# Fitting an antibody Fv to a charged strand of a bacterial protein

Charged side chains and exposed backbone groups are well satisfied by water, so a binder that covers them must supply partners of its own. That was the problem posed by this site on a bacterial virulence factor domain-containing protein, where strands rich in arginine, lysine and glutamine lay among a few acidic and nonpolar side chains. The structures and binding effects described here, however plausible, were computed rather than measured.

Target sequence: MKLTSIYWRDIPAQVVGKQGRQRCKQELEPRFQQAIDRAAMRAGRGSSAAYLEDWRRETELLEGDLEQLVRERARALERRFPPAELERVVKAGGRAGASAR

Starting Fv: VH: EVQLVESGGGLVQPGGSLRLSCAASGFTFSSSYMNWVRQAPGKGLEWVGEIKNKRGLYTTHYAESVKGRFTISRDDSKNSLYLQMNSLKTEDTAVYYCAREPDTNGLTVRLGDYDAPWGQGTTVTVSS VL: DIVMTQTPLSLSVTPGQPASISCKSSQSLLGFDVYYYLNWVLQKPGQSPQRLIYEASNRDSGVPDRFSGSGSGTDFTLKISRVEAEDVGVYYCMQSVLLRTFGQGTKLEIK

Here is the predicted structure of the unmutated complex.
């Protein structure tokens, strides 16, 4: 199966899994989209075109249950960004720096 | 079988009010976002608004043409969607449809089996 | 406010011949999940609207394979490889990336 994590710059937004004709996606908690919106405004990337340029994906091939893997990855991404760390990244315009990678 | 049945349409004078209902069956209503769409006589389709489910905090959004005059609500225990229309204008004359959009967040879906049904419509006429 | 522009607004086709309808959006219809949120809807005479195509190119259940959707970004096309009498009606494109907006409609008639 393919597992894709979707980010605006370094802020995660959702996880999508695909296996054959089956698809599952899991949005992260609302605080992540709110953080993306704030980071985009702070970085001067609030226009539709500029905002869309900074979306990126990370895809990997995995074996396992589609829903379980999607949910587990979404929760793992949420745990990487507790409120204080997410706020730091927002203030940095959506860039987590080298240590967050 | 998935069904959506609109009701409550009728003749009303400008400035009046009307409440439309949409009864849903054949699917899990509480797992769906719901929409209202209208079609004026001889015209194209116009989106009126949406209401999300509990996961979406029942958030509503409206087309600019109806904002402040129309209110969408739902009762998940009765599988029902409502449209309260106030301060009606002659340009609100239309057939009103309800339409479903499943909330598939966190669920596996099979592409090609996804269904987004429309109801049969109820007619609202606003005239003197 | 995403504006959807359809061309042509009216189309008259001999049965068995192909038809093509263009839909252009004022902004990209690419969602966060990298799917295009462009739908094609048909309203046959005297009937409720019914969806034909979702996510630009996926046919809904029961839609004949003579219907195909394509496109990306802001430019989308619905094609009917061989028009049949039952295909008459008004075709709408609709975006669902930011609220919902319909195109003006394209009336398909049999010549």
């Amino acid at each position: 199966m393919k597992l894709t994590s979707i980010y605006w710059r370094d802020i995660p937004a959702q996880v999508v899994g695909k296996q054959g004709r089956q698809r599952c996606k899991q949005e992260l908690e609302p605080r992540f989209q709110q953080a993306i919106d704030r980071a985009a405004m702070r970085a001067g990337r609030g226009s539709s075109a500029a905002y869309l340029e900074d979306w990126r994906r990370e895809t990997e091939l995995l074996e396992g249950d589609l829903e379980q893997l999607v949910r587990e990855r979404a929760r793992a991404l949420e745990r990487r960004f507790p409120p204080a760390e997410l706020e730091r990244v927002v203030k940095a315009g959506g860039r987590a720096g080298a240590s967050a990678r | 079988e998935v069904q959506l049945v609109e009701s409550g349409g009728g003749l009303v004078q400008p400035g009046g009010s009307l409440r439309l209902s949409c009864a849903a069956s054949g699917f899990t209503f509480s797992s769906s976002y719901m929409n209202w769409v209208r079609q004026a006589p001889g015209k194209g389709l116009e989106w009126v608004g949406e209401i999300k489910n509990k996961r979406g905090l029942y958030t509503t959004h409206y087309a600019e043409s109806v904002k402040g005059r129309f209110t969408i609500s739902r009762d998940d225990s009765k599988n029902s969607l409502y449209l309260q229309m106030n301060s009606l204008k002659t340009e609100d004359t239309a057939v009103y449809y309800c339409a479903r959009e499943p909330d598939t967040n966190g669920l596996t879906v099979r592409l090609g089996d996804y269904d987004a049904p429309w109801g049969q419509g109820t007619t609202v006429t606003v005239s003197s | 406010d995403i504006v959807m522009t359809q061309t042509p607004l009216s189309l008259s086709v001999t049965p068995g011949q192909p038809a093509s309808i263009s839909c252009k959006s004022s902004q990209s219809l690419l969602g966060f999940d990298v799917y295009y949120y462009l739908n094609w809807v048909l309203q046959k005479p005297g009937q409720s609207p019914q969806r034909l195509i979702y996510e630009a190119s996926n046919r809904d259940s029961g839609v004949p394979d003579r219907f195909s959707g394509s496109g990306s970004g802001t430019d989308f096309t619905l094609k009917i490889s061989r028009v049949e009498a039952e295909d008459v009606g008004v075709y709408y494109c609709m975006q669902s990336v930011l609220l919902r907006t319909f195109g003006q409609g394209t009336k398909l008639e049999i010549k």

Numbering is sequential along each chain, without an antibody scheme. Binder residues carry the label VH or VL; all others belong to the target.

At the start, CDR-H3 ran alongside target residues Arg21 to Glu27, CDR-H2 reached Glu27, and the VL loops met Arg23, Lys25, Trp55 and Arg57. Each mutant was made from and compared with the working design, the best sequence up to that point.

## 1. VH Gly56Lys + VH Leu107Gln

Assessed for binding, this mutant was predicted to hold the target more strongly than the starting Fv. In CDR-H2, VH Gly56 had made no lasting contact, whereas lysine formed a salt bridge with Glu27, already the partner of VH Arg55. In CDR-H3, glutamine at VH 107 only grazed Arg23 to Lys25, much as leucine had. The added charge pair was the likelier cause, although neither edit was tested alone. Both entered the working design.

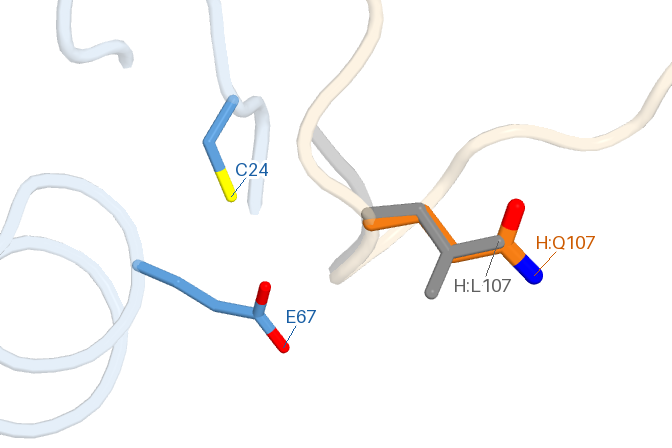
VH Leu107Gln near target Cys24 and Glu67, with the old side chain gray, the new one orange and target residues blue. In every panel, a dashed line is a polar contact in that particular model; the description keeps to bonds found in a majority of the models.

## 2. VH Arg55Tyr + VL Asp33Tyr

These edits seemed to diminish predicted affinity greatly and were discarded. VH Arg55 lost its salt bridge to Glu27, and VL Asp33, in CDR-L1, exchanged its bridge to Lys25 for a glancing contact with Gln14. Neutral tyrosines could replace neither charge, and new packing of VL Val34 against Thr4 was apparently poor compensation.

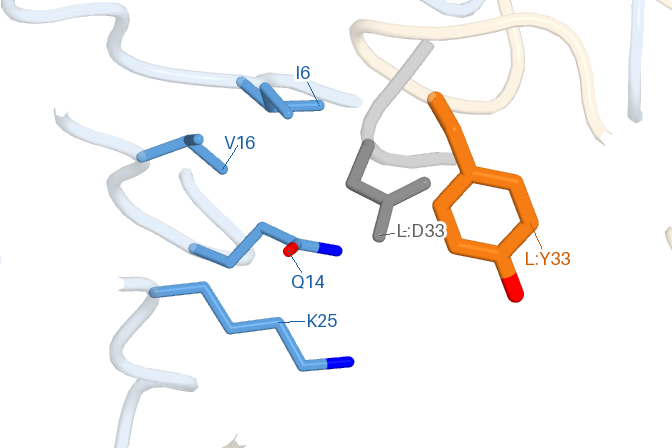
VL Asp33Tyr with target Ile6, Gln14, Val16 and Lys25.

## 3. VH Arg110Trp + VL Glu55Lys

Once these edits were made, the modelled interaction was undermined, so the working design stood. VH Arg110 had rested against Arg21; tryptophan lay against Gln22 instead. In CDR-L2, reversing the charge of VL Glu55 removed its salt bridge with Arg23, and the bridge from VL Asp33 to Lys25 also disappeared. Lysine was probably ill suited to this basic patch.

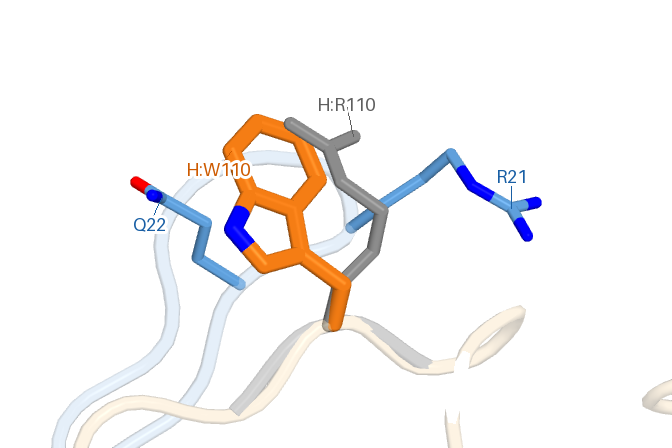
VH Arg110Trp beside target Arg21 and Gln22.

## 4. VH Leu111Asp + VL Tyr37Trp

Predicted binding held roughly steady, and neither edit was kept. Aspartate at VH 111 preserved leucine's backbone pairing and packing with Arg21, although a second hydrogen bond was lost. VL Tyr37 had only brushed Lys25 in the working design, and tryptophan found no stable partner; elsewhere, VL Leu98 gained contact with Leu52. The result suggested that backbone pairing mattered more at VH 111 than a nonpolar side chain.

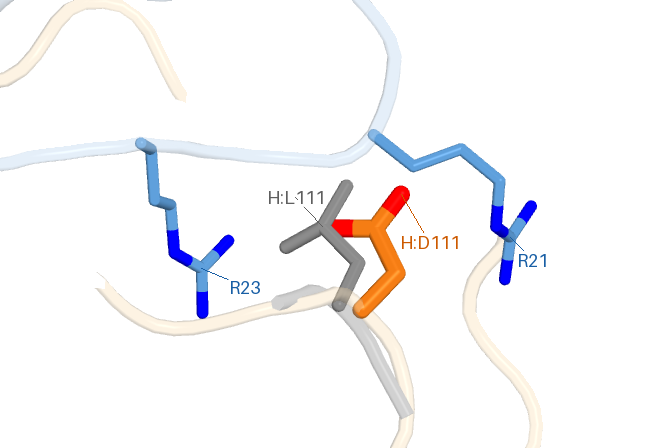
VH Leu111Asp with target Arg21 and Arg23.

## 5. VH Thr108Leu + VL Phe32Tyr

This form of the binder was expected to grip the target about as tightly as the working design, which was retained. VH Thr108 had touched Gln22 and hydrogen-bonded to Glu67. Leucine gave up that bond but lay against Gln22, Leu66 and Glu67, plausibly an even trade. At VL 32, either aromatic ring rested on Trp55.

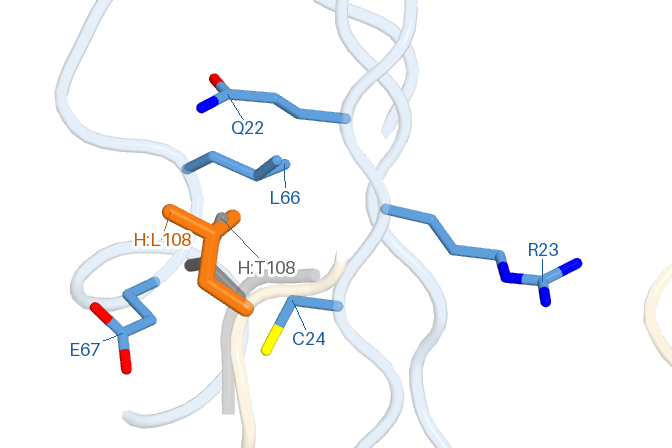
VH Thr108Leu among target Gln22, Cys24, Leu66 and Glu67.

## 6. VH Thr108Trp + VL Tyr35Trp

The computed effect on binding was strongly negative, and the mutant was set aside. VH Thr108 had contacted Gln22 and Glu67, while VL Tyr35 had lain against Arg23. The mutant could not be placed reliably on the target, so its contacts were unknown. Crowding by one or both indole rings was a possible cause.

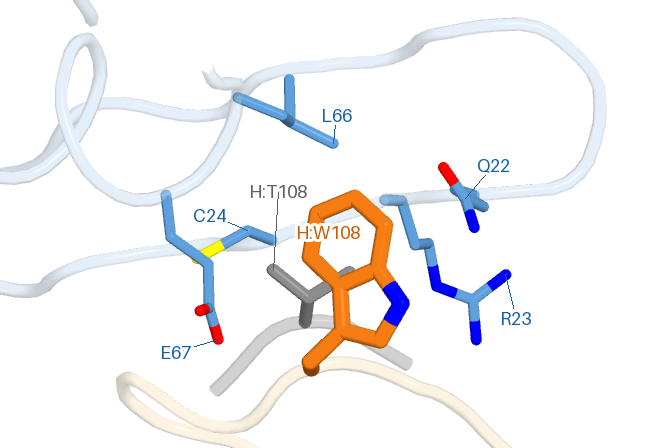
VH Thr108Trp with target Gln22, Cys24, Leu66 and Glu67.

## 7. VH Val109Thr + VH Leu111Trp

When assessed, this mutant was predicted to bind less strongly, and it was not kept. Threonine at VH 109 retained the backbone pairing with Arg23 and added hydrogen bonds to that residue. Tryptophan at VH 111, however, lay against Gln22 and lost leucine's hydrogen bonds and packing with Arg21. Releasing this end of the paired segment may have cost more than the new bonds returned.

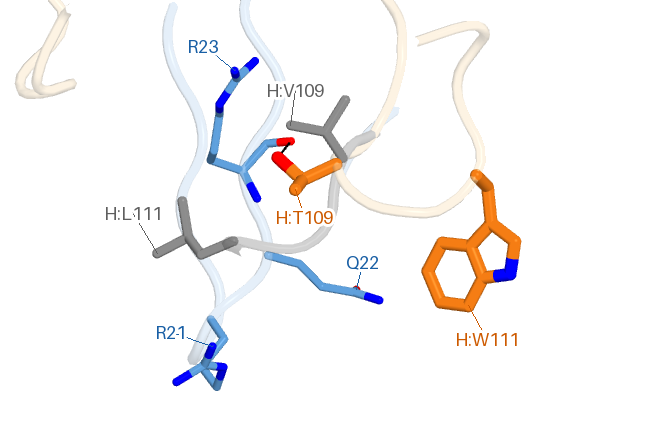
VH Val109Thr + VH Leu111Trp along target Arg21, Gln22 and Arg23.

## 8. VH Gly106Ser + VL Tyr54Asn

This pair appeared to lower modelled affinity and was dropped. Serine at VH 106 kept glycine's backbone bond to Lys25 and added a hydrogen bond to Gln26. The framework residue VL Tyr54 had skimmed Arg23, a contact that asparagine lacked. These local changes explained little, though the accompanying loss of the bridge between VL Asp33 and Lys25 may have contributed.

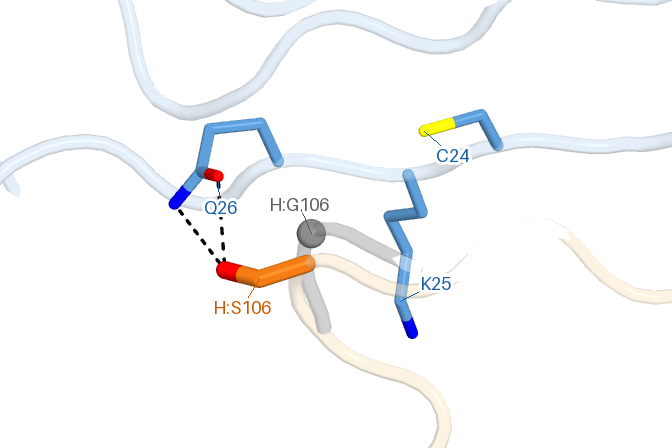
VH Gly106Ser beside target Cys24, Lys25 and Gln26.

## 9. VH Asn105Ala + VL Glu55Trp

With these edits in place, the predicted interaction was severely undermined, and the working design stayed unchanged. VH Asn105 had lain against Glu27 and hydrogen-bonded to its backbone, while VL Glu55 had paired with Arg23. No dependable model of the mutant complex emerged. Removing both the amide and the carboxylate presumably deprived the binder of polar anchors.

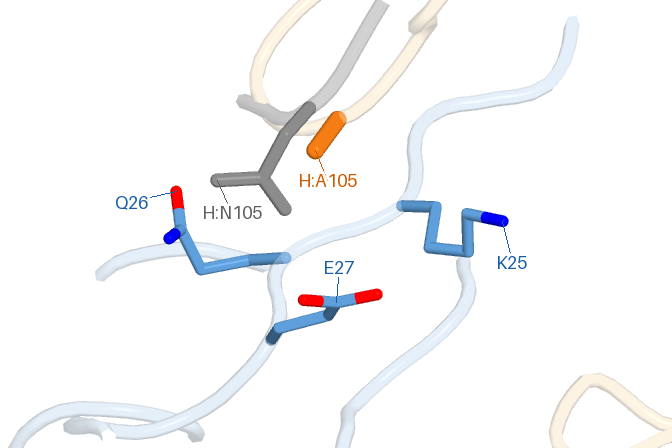
VH Asn105Ala with target Lys25, Gln26 and Glu27.

## 10. VH Thr108Val + VL Phe32Pro

Computed binding improved over the working design. Valine resembles threonine in shape but has a methyl in place of the hydroxyl. At VH 108 it surrendered the hydrogen bond to Glu67 and nestled among Gln22, Cys24, Leu66 and Glu67. Proline at VL 32 maintained the contact with Trp55 and may have stiffened CDR-L1. Either change could have supplied the gain, and both were carried forward.

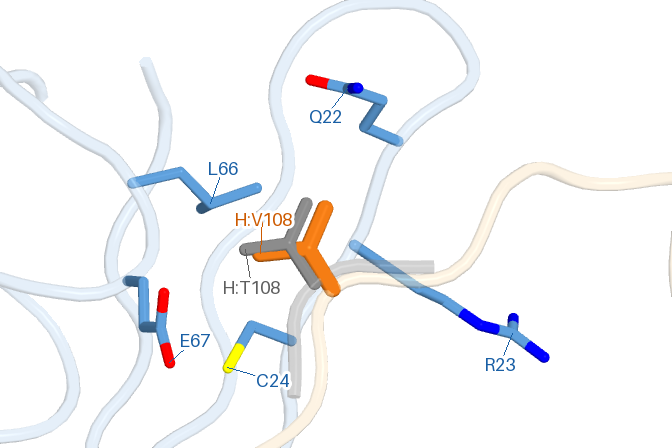
VH Thr108Val among target Gln22, Cys24, Leu66 and Glu67.

## 11. VH Leu111Lys + VL Asp33Gly

This form was predicted to grip about as tightly as the working design and was not adopted. Lysine at VH 111 kept the hydrogen bonds to Arg21 but lost packing against Arg23. Glycine at VL 33 gave up the Lys25 salt bridge, and the contacts of VL Tyr37 with Lys25 and VL Val34 with Arg57 also vanished. In apparent compensation, the backbone at VL 31 and VL 33 bonded to Arg57, VL Leu30 leaned against it, and VL Gln27 reached the Ala49 backbone.

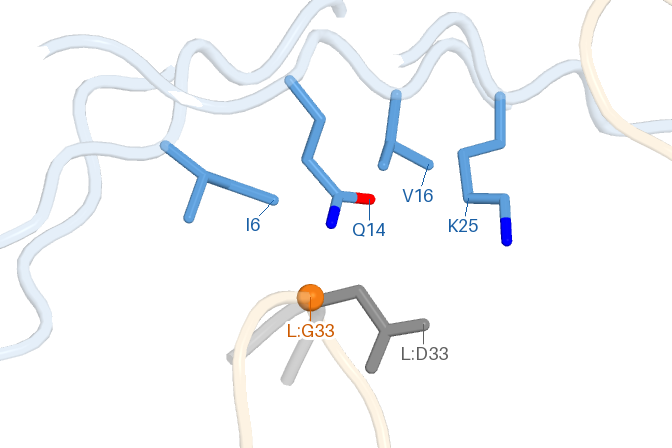
VL Asp33Gly with target Ile6, Gln14, Val16 and Lys25.

## 12. VH Arg55Tyr + VH Leu111Asp

The predicted effect was negative, and both edits were discarded. Aspartate at VH 111 kept the backbone pairing with Arg21, lost the second hydrogen bond, and replaced packing against Arg23 with a salt bridge. Tyrosine at VH 55 again failed to engage Glu27. Because VH Leu111Asp had been tolerated in mutant 4, the missing arginine was the more probable cause.

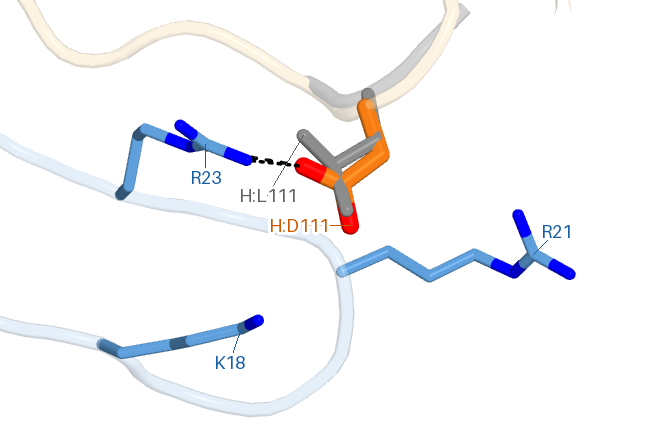
VH Leu111Asp near target Lys18, Arg21 and Arg23.

## 13. VH Asn105Tyr + VL Gln27Met

On assessment, this mutant was computed to bind far less strongly and was rejected. Tyrosine at VH 105 spread across Glu27, Leu28 and Glu29 but lacked asparagine's bond to the Glu27 backbone. Methionine at VL 27 lost faint contacts with Ala49 and Leu52. The binder shifted, weakening the contacts of VH Leu111 with Arg21 and VL Asp33 with Lys25. A bulky ring replacing a compact amide may have displaced it.

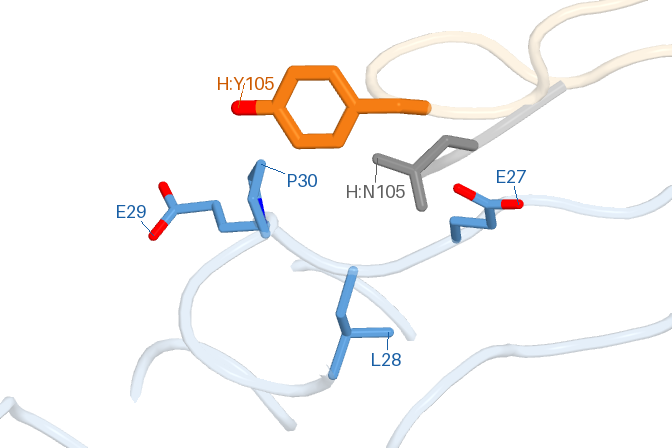
VH Asn105Tyr near target Glu27, Leu28, Glu29 and Pro30, with the old binder laid onto the new pose.

## 14. VH Tyr114Thr + VL Tyr54Phe

These edits seemed to leave predicted affinity intact and were not retained. Neither residue at VH 114, in CDR-H3, held a lasting target contact. Phenylalanine at VL 54 lost tyrosine's marginal contact with Arg23, and VL Asp33 ceased packing against Lys25. Neither loss appeared to matter much.

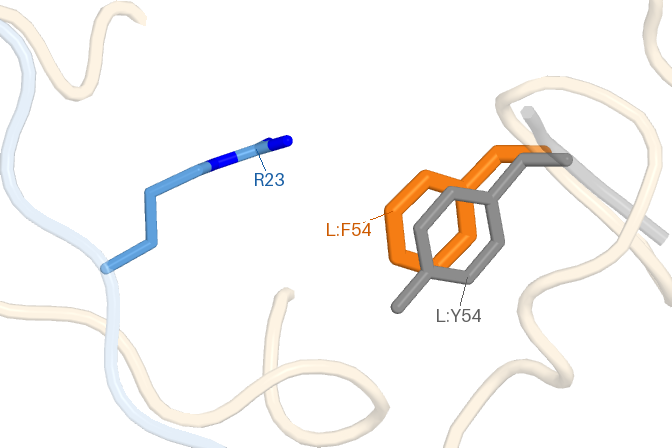
VL Tyr54Phe beside target Arg23.

## 15. VH Tyr114Ala + VL Val34Gly

Once this pair was introduced, the modelled interaction was strengthened. VH 114 remained without a stable target partner. Glycine at VL 34 relinquished most of valine's contact with Arg57, and VL Asp33 lost its packing against Lys25, but the backbone of VL Pro32 gained a hydrogen bond to Arg57. As in mutant 11, glycine may have freed CDR-L1 to offer its backbone to this arginine, although an indirect effect of the alanine could not be excluded. Both edits joined the working design.

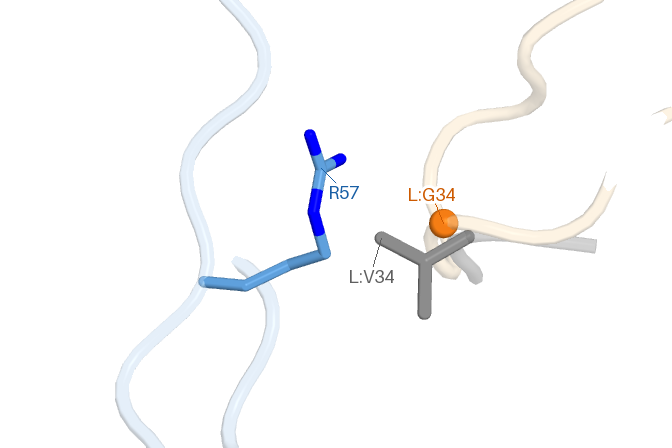
VL Val34Gly beside target Arg57.

## 16. VH Arg55Tyr + VL Tyr35Asn

Predicted binding deteriorated relative to the working design, which was kept. The salt bridge from VH 55 to Glu27 was lost once more, and the shorter asparagine at VL 35 scarcely reached Arg23, against which tyrosine had rested. VH Arg55Tyr had now accompanied a decline with three different partners, implicating that bridge.

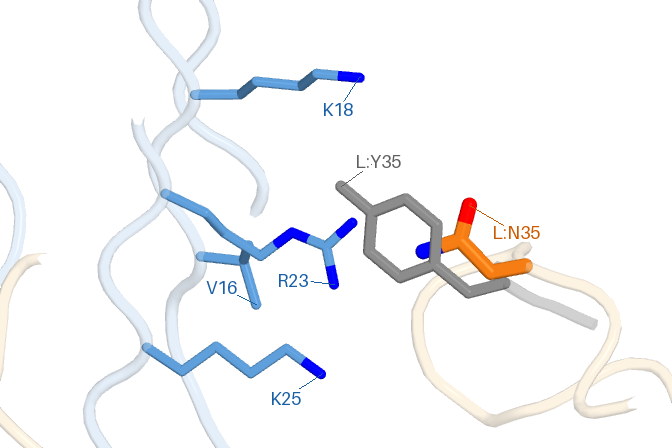
VL Tyr35Asn with target Val16, Lys18, Arg23 and Lys25.

## 17. VH Val108Ile + VL Tyr35Ala

This form was expected to hold the target about as tightly as the working design and was not adopted. Isoleucine at VH 108 kept contact with Gln22 and Glu67 but not with Cys24 or Leu66. Alanine at VL 35 lost the contact with Arg23, suggesting that the aromatic ring there was dispensable.

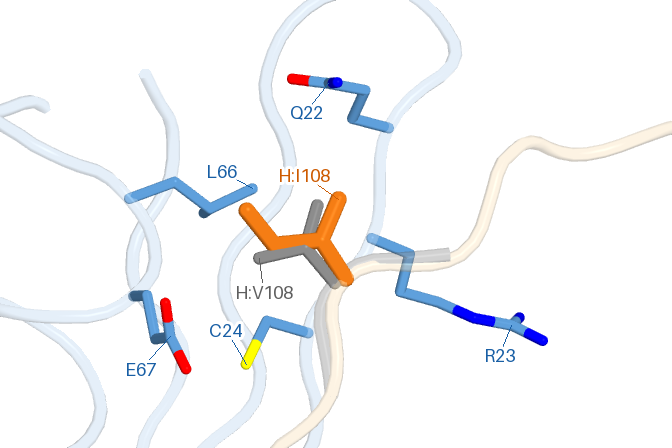
VH Val108Ile among target Gln22, Cys24, Leu66 and Glu67.

## The resulting design

Mutant 15 was the best overall, with predicted binding far stronger than that of the starting Fv. It carried VH Gly56Lys + VH Leu107Gln + VH Thr108Val + VH Tyr114Ala + VL Phe32Pro + VL Val34Gly, and its interface was modelled with confidence.

Final Fv: VH: EVQLVESGGGLVQPGGSLRLSCAASGFTFSSSYMNWVRQAPGKGLEWVGEIKNKRKLYTTHYAESVKGRFTISRDDSKNSLYLQMNSLKTEDTAVYYCAREPDTNGQVVRLGDADAPWGQGTTVTVSS VL: DIVMTQTPLSLSVTPGQPASISCKSSQSLLGPDGYYYLNWVLQKPGQSPQRLIYEASNRDSGVPDRFSGSGSGTDFTLKISRVEAEDVGVYYCMQSVLLRTFGQGTKLEIK

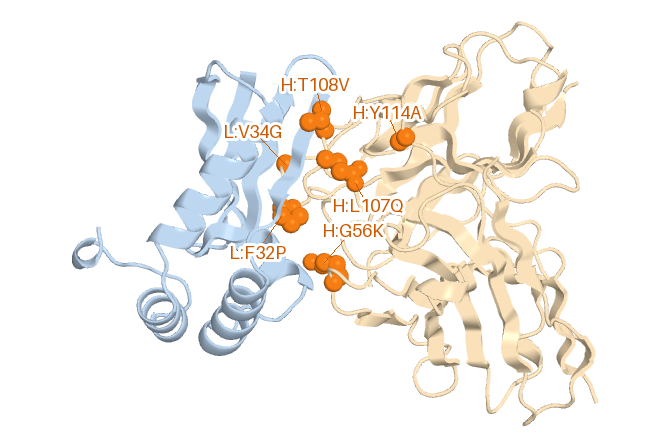
The final complex, with the target pale blue, the binder pale orange and side chains that differ from the start shown as orange spheres.

## What this target wants from a binder

The predictions favored a CDR-H3 paired with the target backbone, with VH 106, VH 109 and VH 111 bonding to Lys25, Arg23 and Arg21, respectively. They preferred asparagine at VH 105, bonded to the Glu27 backbone, and a modest aliphatic side chain such as valine at VH 108. Leucine, lysine and aspartate all preserved the pairing at VH 111.

Around this core, the predictions favored complementary charges: VH Arg55 and VH Lys56 against Glu27, and VL Glu55 against Arg23. VL Asp33 and VL Tyr37 suited Lys25, although other CDR-L1 contacts appeared able to substitute. That loop did best with VL Pro32 against Trp55, glycine at VL 34 and a backbone bond to Arg57.

The changes to avoid, by the same predictions, were replacing VH Arg55, VH Asn105 or VL Glu55 with residues lacking their charge or amide, and placing tryptophan at VH 108, VH 110 or VH 111. Because every mutant carried two edits, each of these single-position preferences remained an inference.